# Designing a minibinder against tubulin-specific chaperone A

The target is tubulin-specific chaperone A.

Target sequence: MPAPSPLKIATQAVSRLVTEEKYYQKELSSQNARIEKLDADIKNGSDTDSNAEFMLKQEQKAMEETKAVFGPLKQRIFEATQRLEEQIATAEGAQDANQDELTKAKEVLASAPKEEA

Starting binder sequence: SKSPLEELLEALKKLKKEIEEFIEIYADFPEIVEELEELLAMVEKTIEKTEEAIKKYPPGSPEGFYAVAHYVRMFFAKLKMVIEALKEAESQ

Every structure and every change in binding described here is a computed prediction, and none has been measured.

## The charged flanks and middle of the interface

What happens when the binder takes E31K in helix 2 and E63G in helix 3?

Result: Predicted binding is much weaker, so the starting design remains the parent sequence. Originally, binder Glu31 lies against target Ile9 and forms a salt bridge with Arg83, while binder Glu63 rests on target Phe54. The variant cannot be placed reliably on the target. Charge reversal and a helix-loosening glycine are both plausible causes.

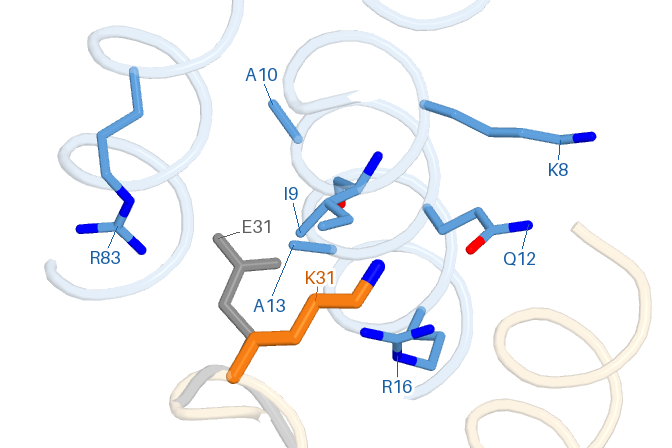
E31K, overlaid on the parent pose near target Ile9 and Arg83, with the old side chain gray, the new one orange and target residues blue. Dashes in these pictures mark polar contacts in a single prediction; the description keeps to bonds found in a majority of the models.

How do E63M, H70N and R73E, all in helix 3, fare together?

Result: This variant is predicted to bind much more weakly. Binder positions 63 and 70 still meet target Phe54 and Ala62, respectively. Binder Arg73, however, gives up salt bridges to target Glu27 and Glu59, and its replacement puts a negative charge beside Glu27. Turning attraction into repulsion may explain much of the loss.

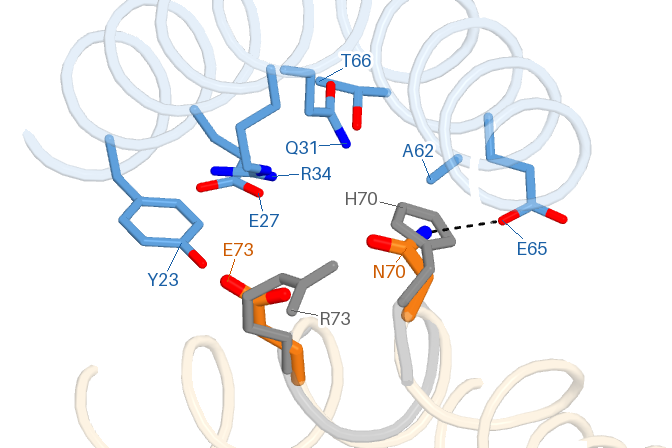
H70N and R73E, with target Glu27, Arg34 and Ala62.

What does A85L do on its own, farther along helix 3?

Result: Predicted binding weakens. Binder Ala85 sits against target Arg16, whereas the larger leucine finds no lasting partner. The salt bridge from binder Glu31 to target Arg83 also disappears, as does the packing of binder Lys78 against target Glu20. Leucine's branched shape may fit poorly enough to disturb other contacts.

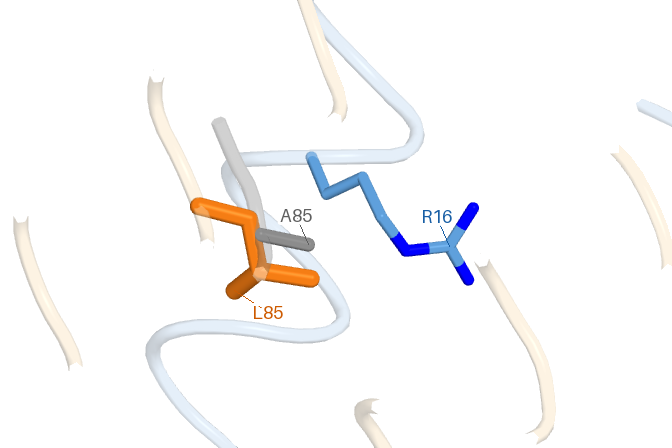
A85L beside target Arg16.

What if M74K puts a charge in the middle of helix 3?

Result: Predicted binding is stronger, and M74K enters the parent sequence. Binder Met74 touches target Tyr23 and Tyr24, while lysine keeps only Tyr24. Binder Met81 gains target Thr19, but the same Glu31 bridge and Lys78 packing lost with A85L are lost here. Lysine's long stem can lie along an aromatic ring, yet the contacts do not clearly explain the gain.

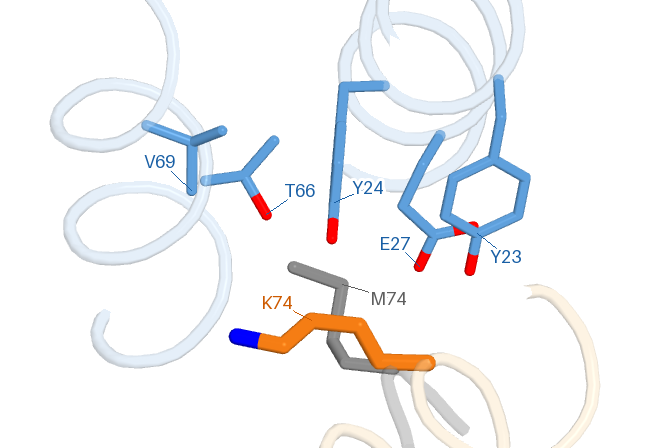
M74K among target Tyr23, Tyr24 and Glu27.

How does the binder respond to E35H and E38D in helix 2, with M81I in helix 3?

Result: Much weaker binding is predicted. Binder His35 stays against target Arg16, and binder Asp38 retains the salt bridge to target Arg76. At binder position 81, isoleucine keeps target Glu20 and Tyr23 but loses Thr19, perhaps because it lacks methionine's reach. New salt bridges appear elsewhere, so the contacts account poorly for so large a drop.

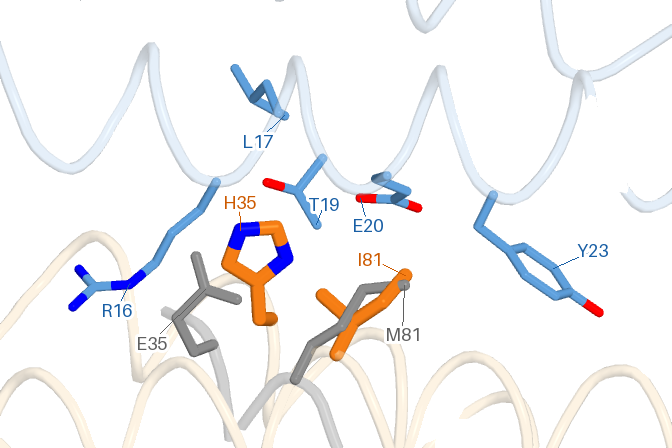
M81I and E35H, with target Arg16, Thr19, Glu20 and Tyr23.

## Along the face of helix 3

What comes of F29Y in a loop, combined with H70R and A85F in helix 3?

Result: The variant has weaker predicted binding. Binder Tyr29 trades target Met1 for Pro4 and Ile9. Binder Arg70 adds a hydrogen bond to target Gln58 and a salt bridge to Glu65, and binder Phe85 spreads across target Gln12, Ala13 and Arg16. But the binder shifts, and its Gln92 loses target Lys8. Added contacts need not improve the overall fit.

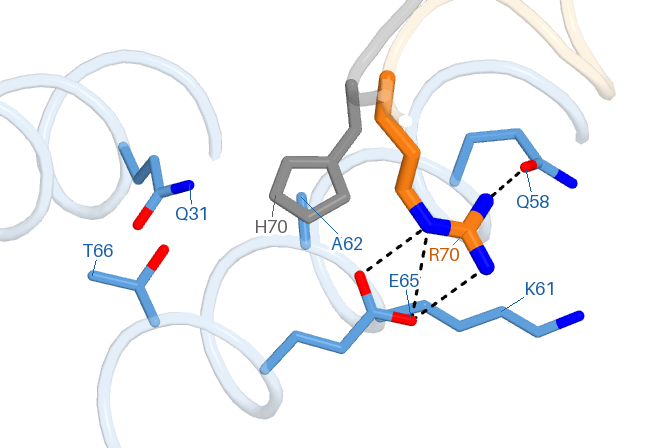
H70R near target Gln58, Ala62 and Glu65.

Where do the helix 3 edits E63L, R73M and A89G lead?

Result: Predicted binding becomes far weaker. Binder Leu63 keeps target Phe54 and adds Asn51, and binder Gly89 is as peripheral as the alanine it replaces. Binder Met73 cannot form arginine's salt bridge to target Glu27 and only grazes Tyr23. This again suggests that position 73 needs its positive charge, although both variants that remove it also alter Glu63.

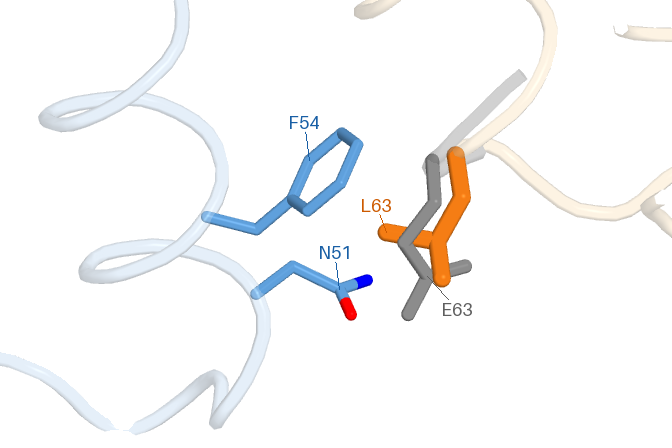
E63L beside target Asn51 and Phe54.

What is the effect of enlarging two helix 3 side chains with K74R and A77L?

Result: Binding is predicted to be weaker. Binder Arg74 adds a hydrogen bond to target Tyr24, and binder Leu77 touches both target Tyr23 and Tyr24, where alanine meets only Tyr23. Elsewhere, binder Glu31, Met81 and Gln92 lose their packing against target Ile9, Thr19 and Lys8, respectively. Extra bulk in the middle may hold other parts of the interface apart.

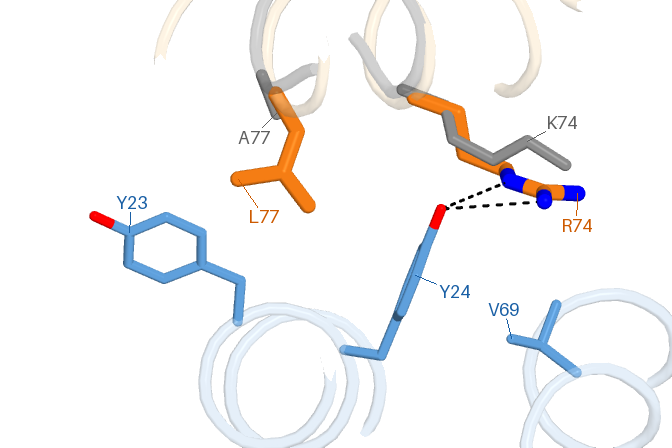
K74R and A77L, with target Tyr23, Tyr24 and Val69.

What about Y66I, A85F and A89V, toward the two ends of helix 3?

Result: Predicted binding is much stronger, and all three edits join the parent sequence. Binder Ile66 keeps tyrosine's contacts with target Phe54 and Met55 and adds Asn51 and Gln58. Binder Phe85 extends beyond target Arg16 to Gln12 and Ala13. Binder Val89 settles against target Ile9 and Gln12, where alanine merely brushes Met1, and binder Ile32 also gains target Ile9.

Hydrophobic packing at both ends plausibly anchors the helix. No single edit can take the credit, especially since A85F also occurs in an earlier variant with weaker predicted binding.

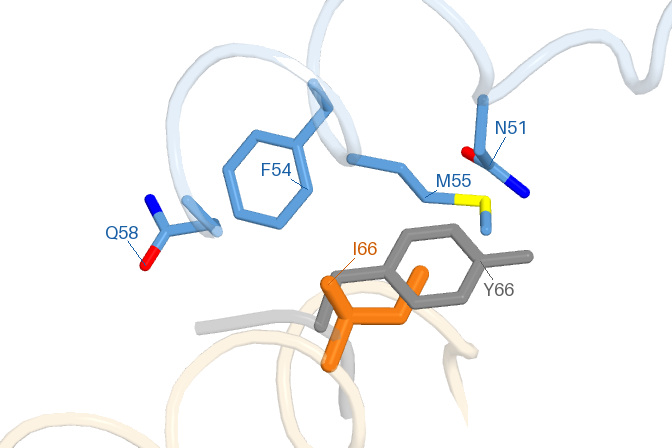
Y66I among target Asn51, Phe54, Met55 and Gln58.

How do H70K and K78A play out in helix 3?

Result: Together they weaken predicted binding. Binder Lys70 touches target Ala62 just as histidine does. Binder Ala78 loses lysine's packing and salt bridge with target Glu20, and binder Tyr71 no longer lies against target Glu65. Removing Lys78 should ease repulsion from target Arg16 and Arg76, but the lost bridge may matter more.

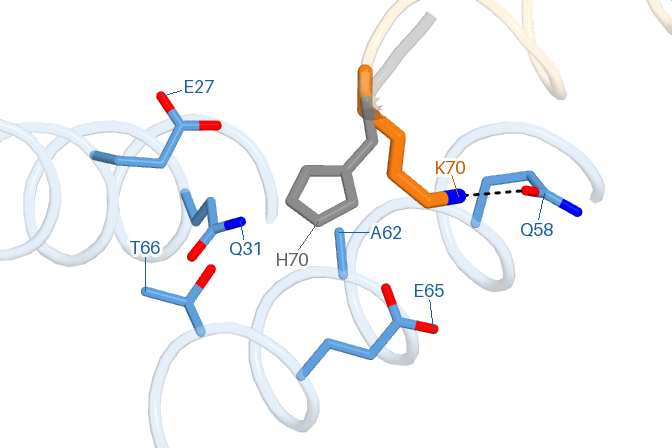
H70K near target Glu27, Ala62 and Glu65.

What does H70N do when it is the only edit?

Result: Predicted binding is essentially unchanged, and the parent sequence keeps His70. Asparagine and histidine both rest against target Ala62, so the ring seems dispensable. This points to R73E or E63M in the earlier variant containing H70N, although that variant has a different parent sequence.

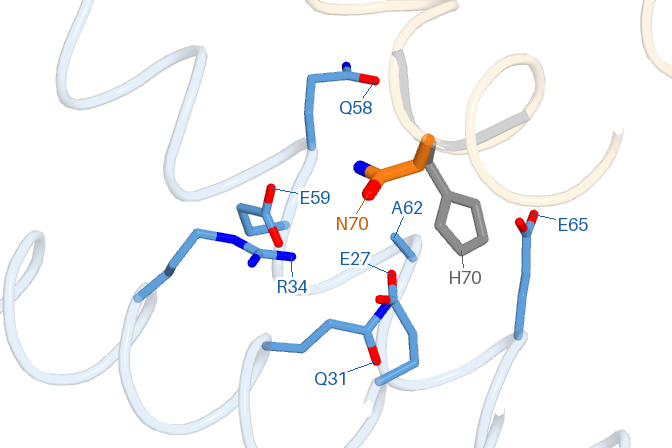
H70N, with target Gln58, Ala62 and Glu65.

What follows from the loop edit F29K together with I66K and F85L in helix 3?

Result: Far weaker binding is predicted. In the parent sequence, Phe29 covers target Ala3 and Pro4, binder Ile66 meets the patch around target Phe54, and binder Phe85 lies over target Ala13 and its neighbors. The variant has no dependable pose, so its contacts are unknown. Charges in two largely nonpolar patches and the loss of a broad ring could each contribute.

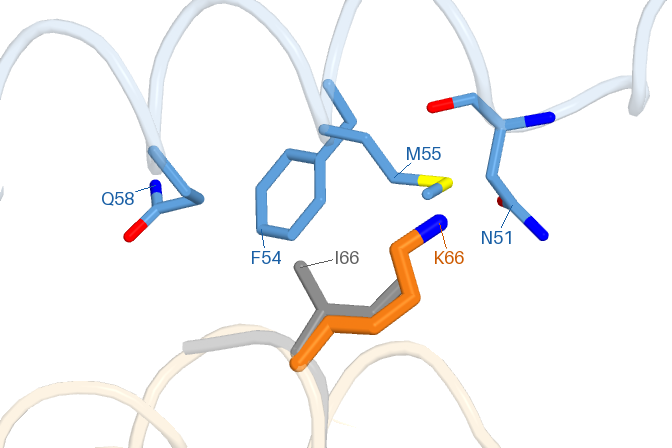
I66K, overlaid on the parent pose near target Asn51, Phe54, Met55 and Gln58.

How does E31N in helix 2 combine with M81Q and E88D in helix 3?

Result: The combination gives weaker predicted binding. Binder Asn31 only skims target Ile9, and binder Asp88 keeps target Gln12 but loses a backbone hydrogen bond to Lys8. Binder Gln81 gains a hydrogen bond to target Arg16 while giving up methionine's contact with Tyr23. A polar amide may be a poor substitute beside that ring, though the edits are not tested separately.

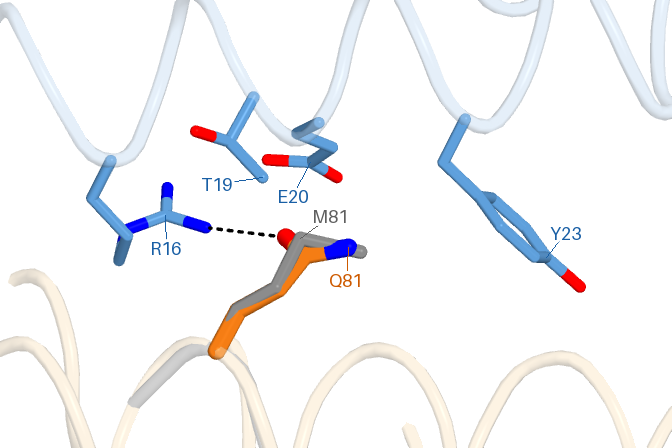
M81Q among target Arg16, Thr19, Glu20 and Tyr23.

What happens when helix 3 takes H70E, V82E and E88Y?

Result: Predicted binding is weaker. Binder Glu82 forms a salt bridge with target Arg16, which valine hardly reaches, and binder Tyr88 adds packing against target Lys8. However, binder Glu70 brings a negative charge close to target Glu65, and binder Val89 loses target Gln12. Those costs may outweigh the additions.

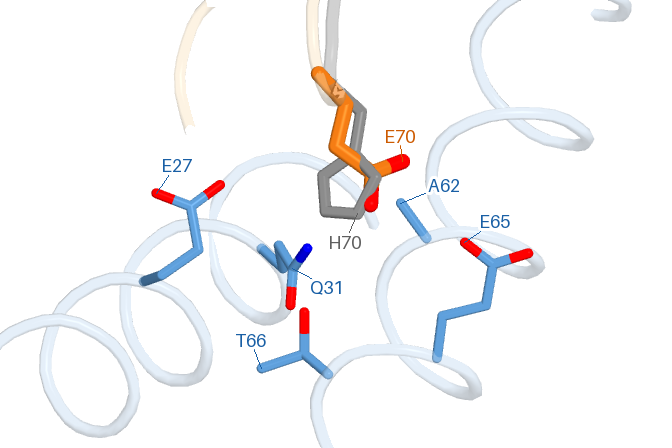
H70E near target Glu27, Ala62 and Glu65.

## The rim and the charged cluster beside helix 2

What difference does A67L make, early in helix 3?

Result: Predicted binding stays about the same, and the edit is not kept. Like alanine, binder Leu67 only brushes target Phe54 and Gln58, although binder Pro62 gains a contact with target Asn51. The added hydrophobic surface apparently finds little to cover.

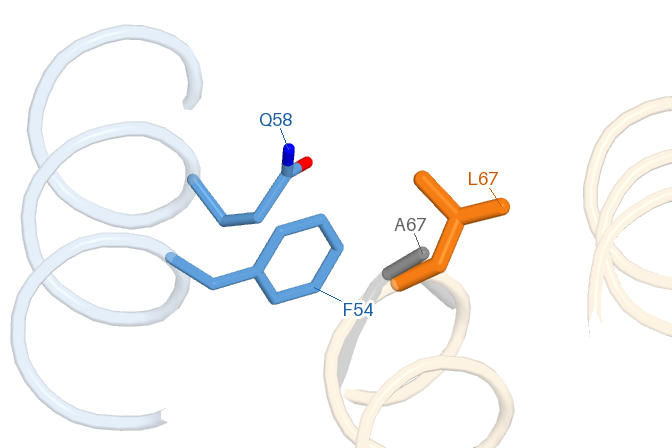
A67L beside target Phe54 and Gln58.

How do two charge-preserving edits fare, E38D in helix 2 and K78R in helix 3?

Result: Stronger binding is predicted, and both pass into the parent sequence. The shorter binder Asp38 keeps its salt bridge to target Arg76, loses the one to Arg16, and no longer sits close to the negative Glu20. Binder Arg78 preserves lysine's packing and salt bridge with target Glu20.

Reduced repulsion or arginine's broader charged group may help. E38D also appears in an earlier variant with much weaker predicted binding, where it stays near target Glu20, so its value may depend on its neighbors.

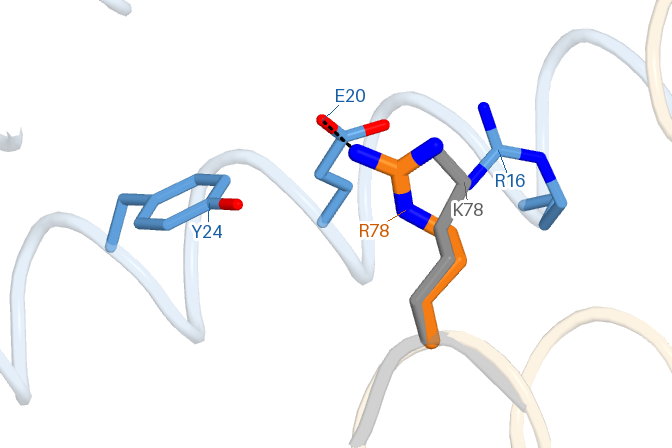
K78R, with target Arg16, Glu20 and Tyr24.

What do E35H and M42R in helix 2 do alongside Q92N in the binder's tail?

Result: They make predicted binding weaker. Binder His35 touches target Ala13 and Leu17, but exchanges glutamate's salt bridges with target Arg16 and Arg76 for a hydrogen bond to Arg16. Binder positions 42 and 92 have only faint contact before and after. The lost charge at position 35 is therefore the likeliest cause, despite new bridges elsewhere.

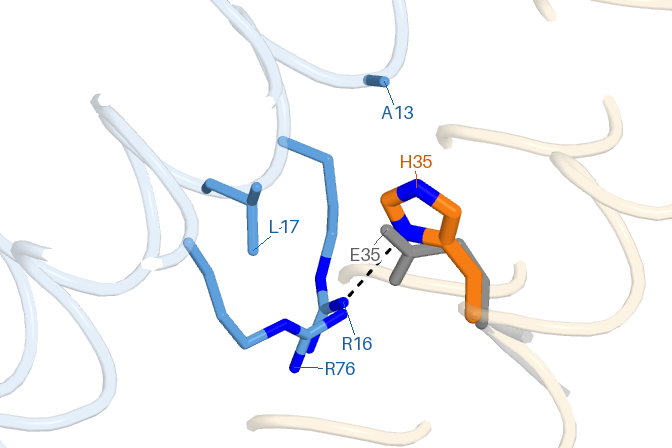
E35H among target Ala13, Arg16, Leu17 and Arg76.

What if E90N removes a charge from helix 3?

Result: There is no appreciable change in predicted binding, so the parent sequence retains Glu90. That glutamate has no persistent target partner, and asparagine makes only glancing contact with target Met1 and Pro4. The position seems to lie outside the working interface.

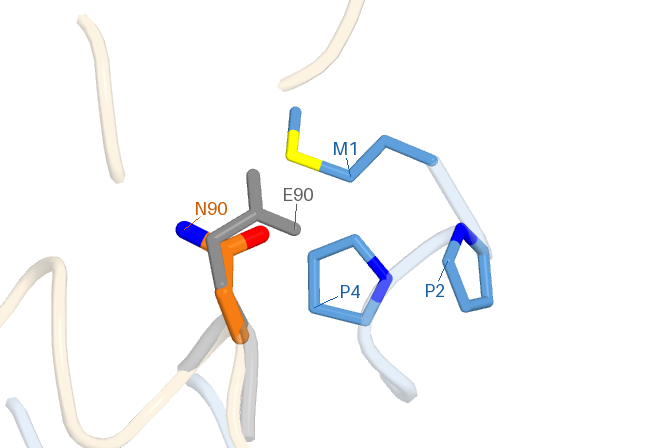
E90N near target Met1, Pro2 and Pro4.

## The whole interface

The best design carries E38D, Y66I, M74K, K78R, A85F and A89V, and its predicted binding is much stronger than that of the starting design, with a confidently modelled interface.

Final binder sequence: SKSPLEELLEALKKLKKEIEEFIEIYADFPEIVEELEDLLAMVEKTIEKTEEAIKKYPPGSPEGFIAVAHYVRKFFARLKMVIEFLKEVESQ

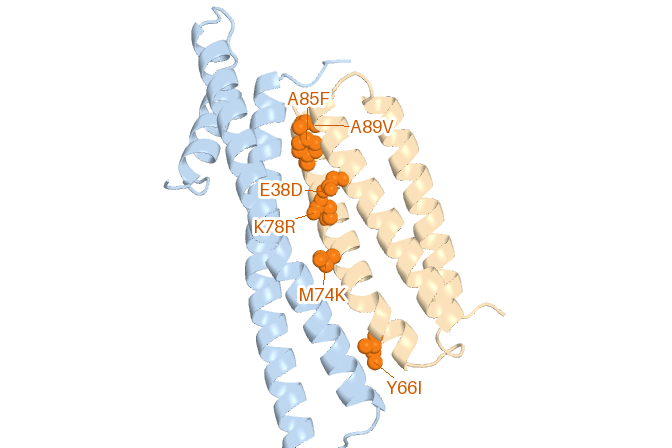
The whole final complex, with the target pale blue, the binder pale orange and the side chains that differ from the start as orange spheres.

The predictions favor a binder whose helix 3 has hydrophobic anchors at both ends. Binder Ile66 meets target Phe54 and Met55, while binder Phe85 and Val89, supported by Phe29 and Ile32, cover the target from Ala3 to Arg16. In between, they favor binder Lys74 against target Tyr24, and a small Ala77 and flexible Met81 against target Tyr23.

Around this packing, the favored charges are complementary. Binder Arg73 and Arg78 face target Glu27 and Glu20, respectively, and binder Glu35 and Asp38 face the patch formed by target Arg16 and Arg76. The edits tried at binder positions 67 and 90, like asparagine at 70, make little difference.

The predictions disfavor leucine at binder position 85. Less certainly, because these edits come in groups, they also disfavor replacing Glu63, removing the charges at 35, 73 or 78, putting lysine at 29 or 66, placing a charged side chain at 70, replacing Met81, and adding bulk at 74 and 77.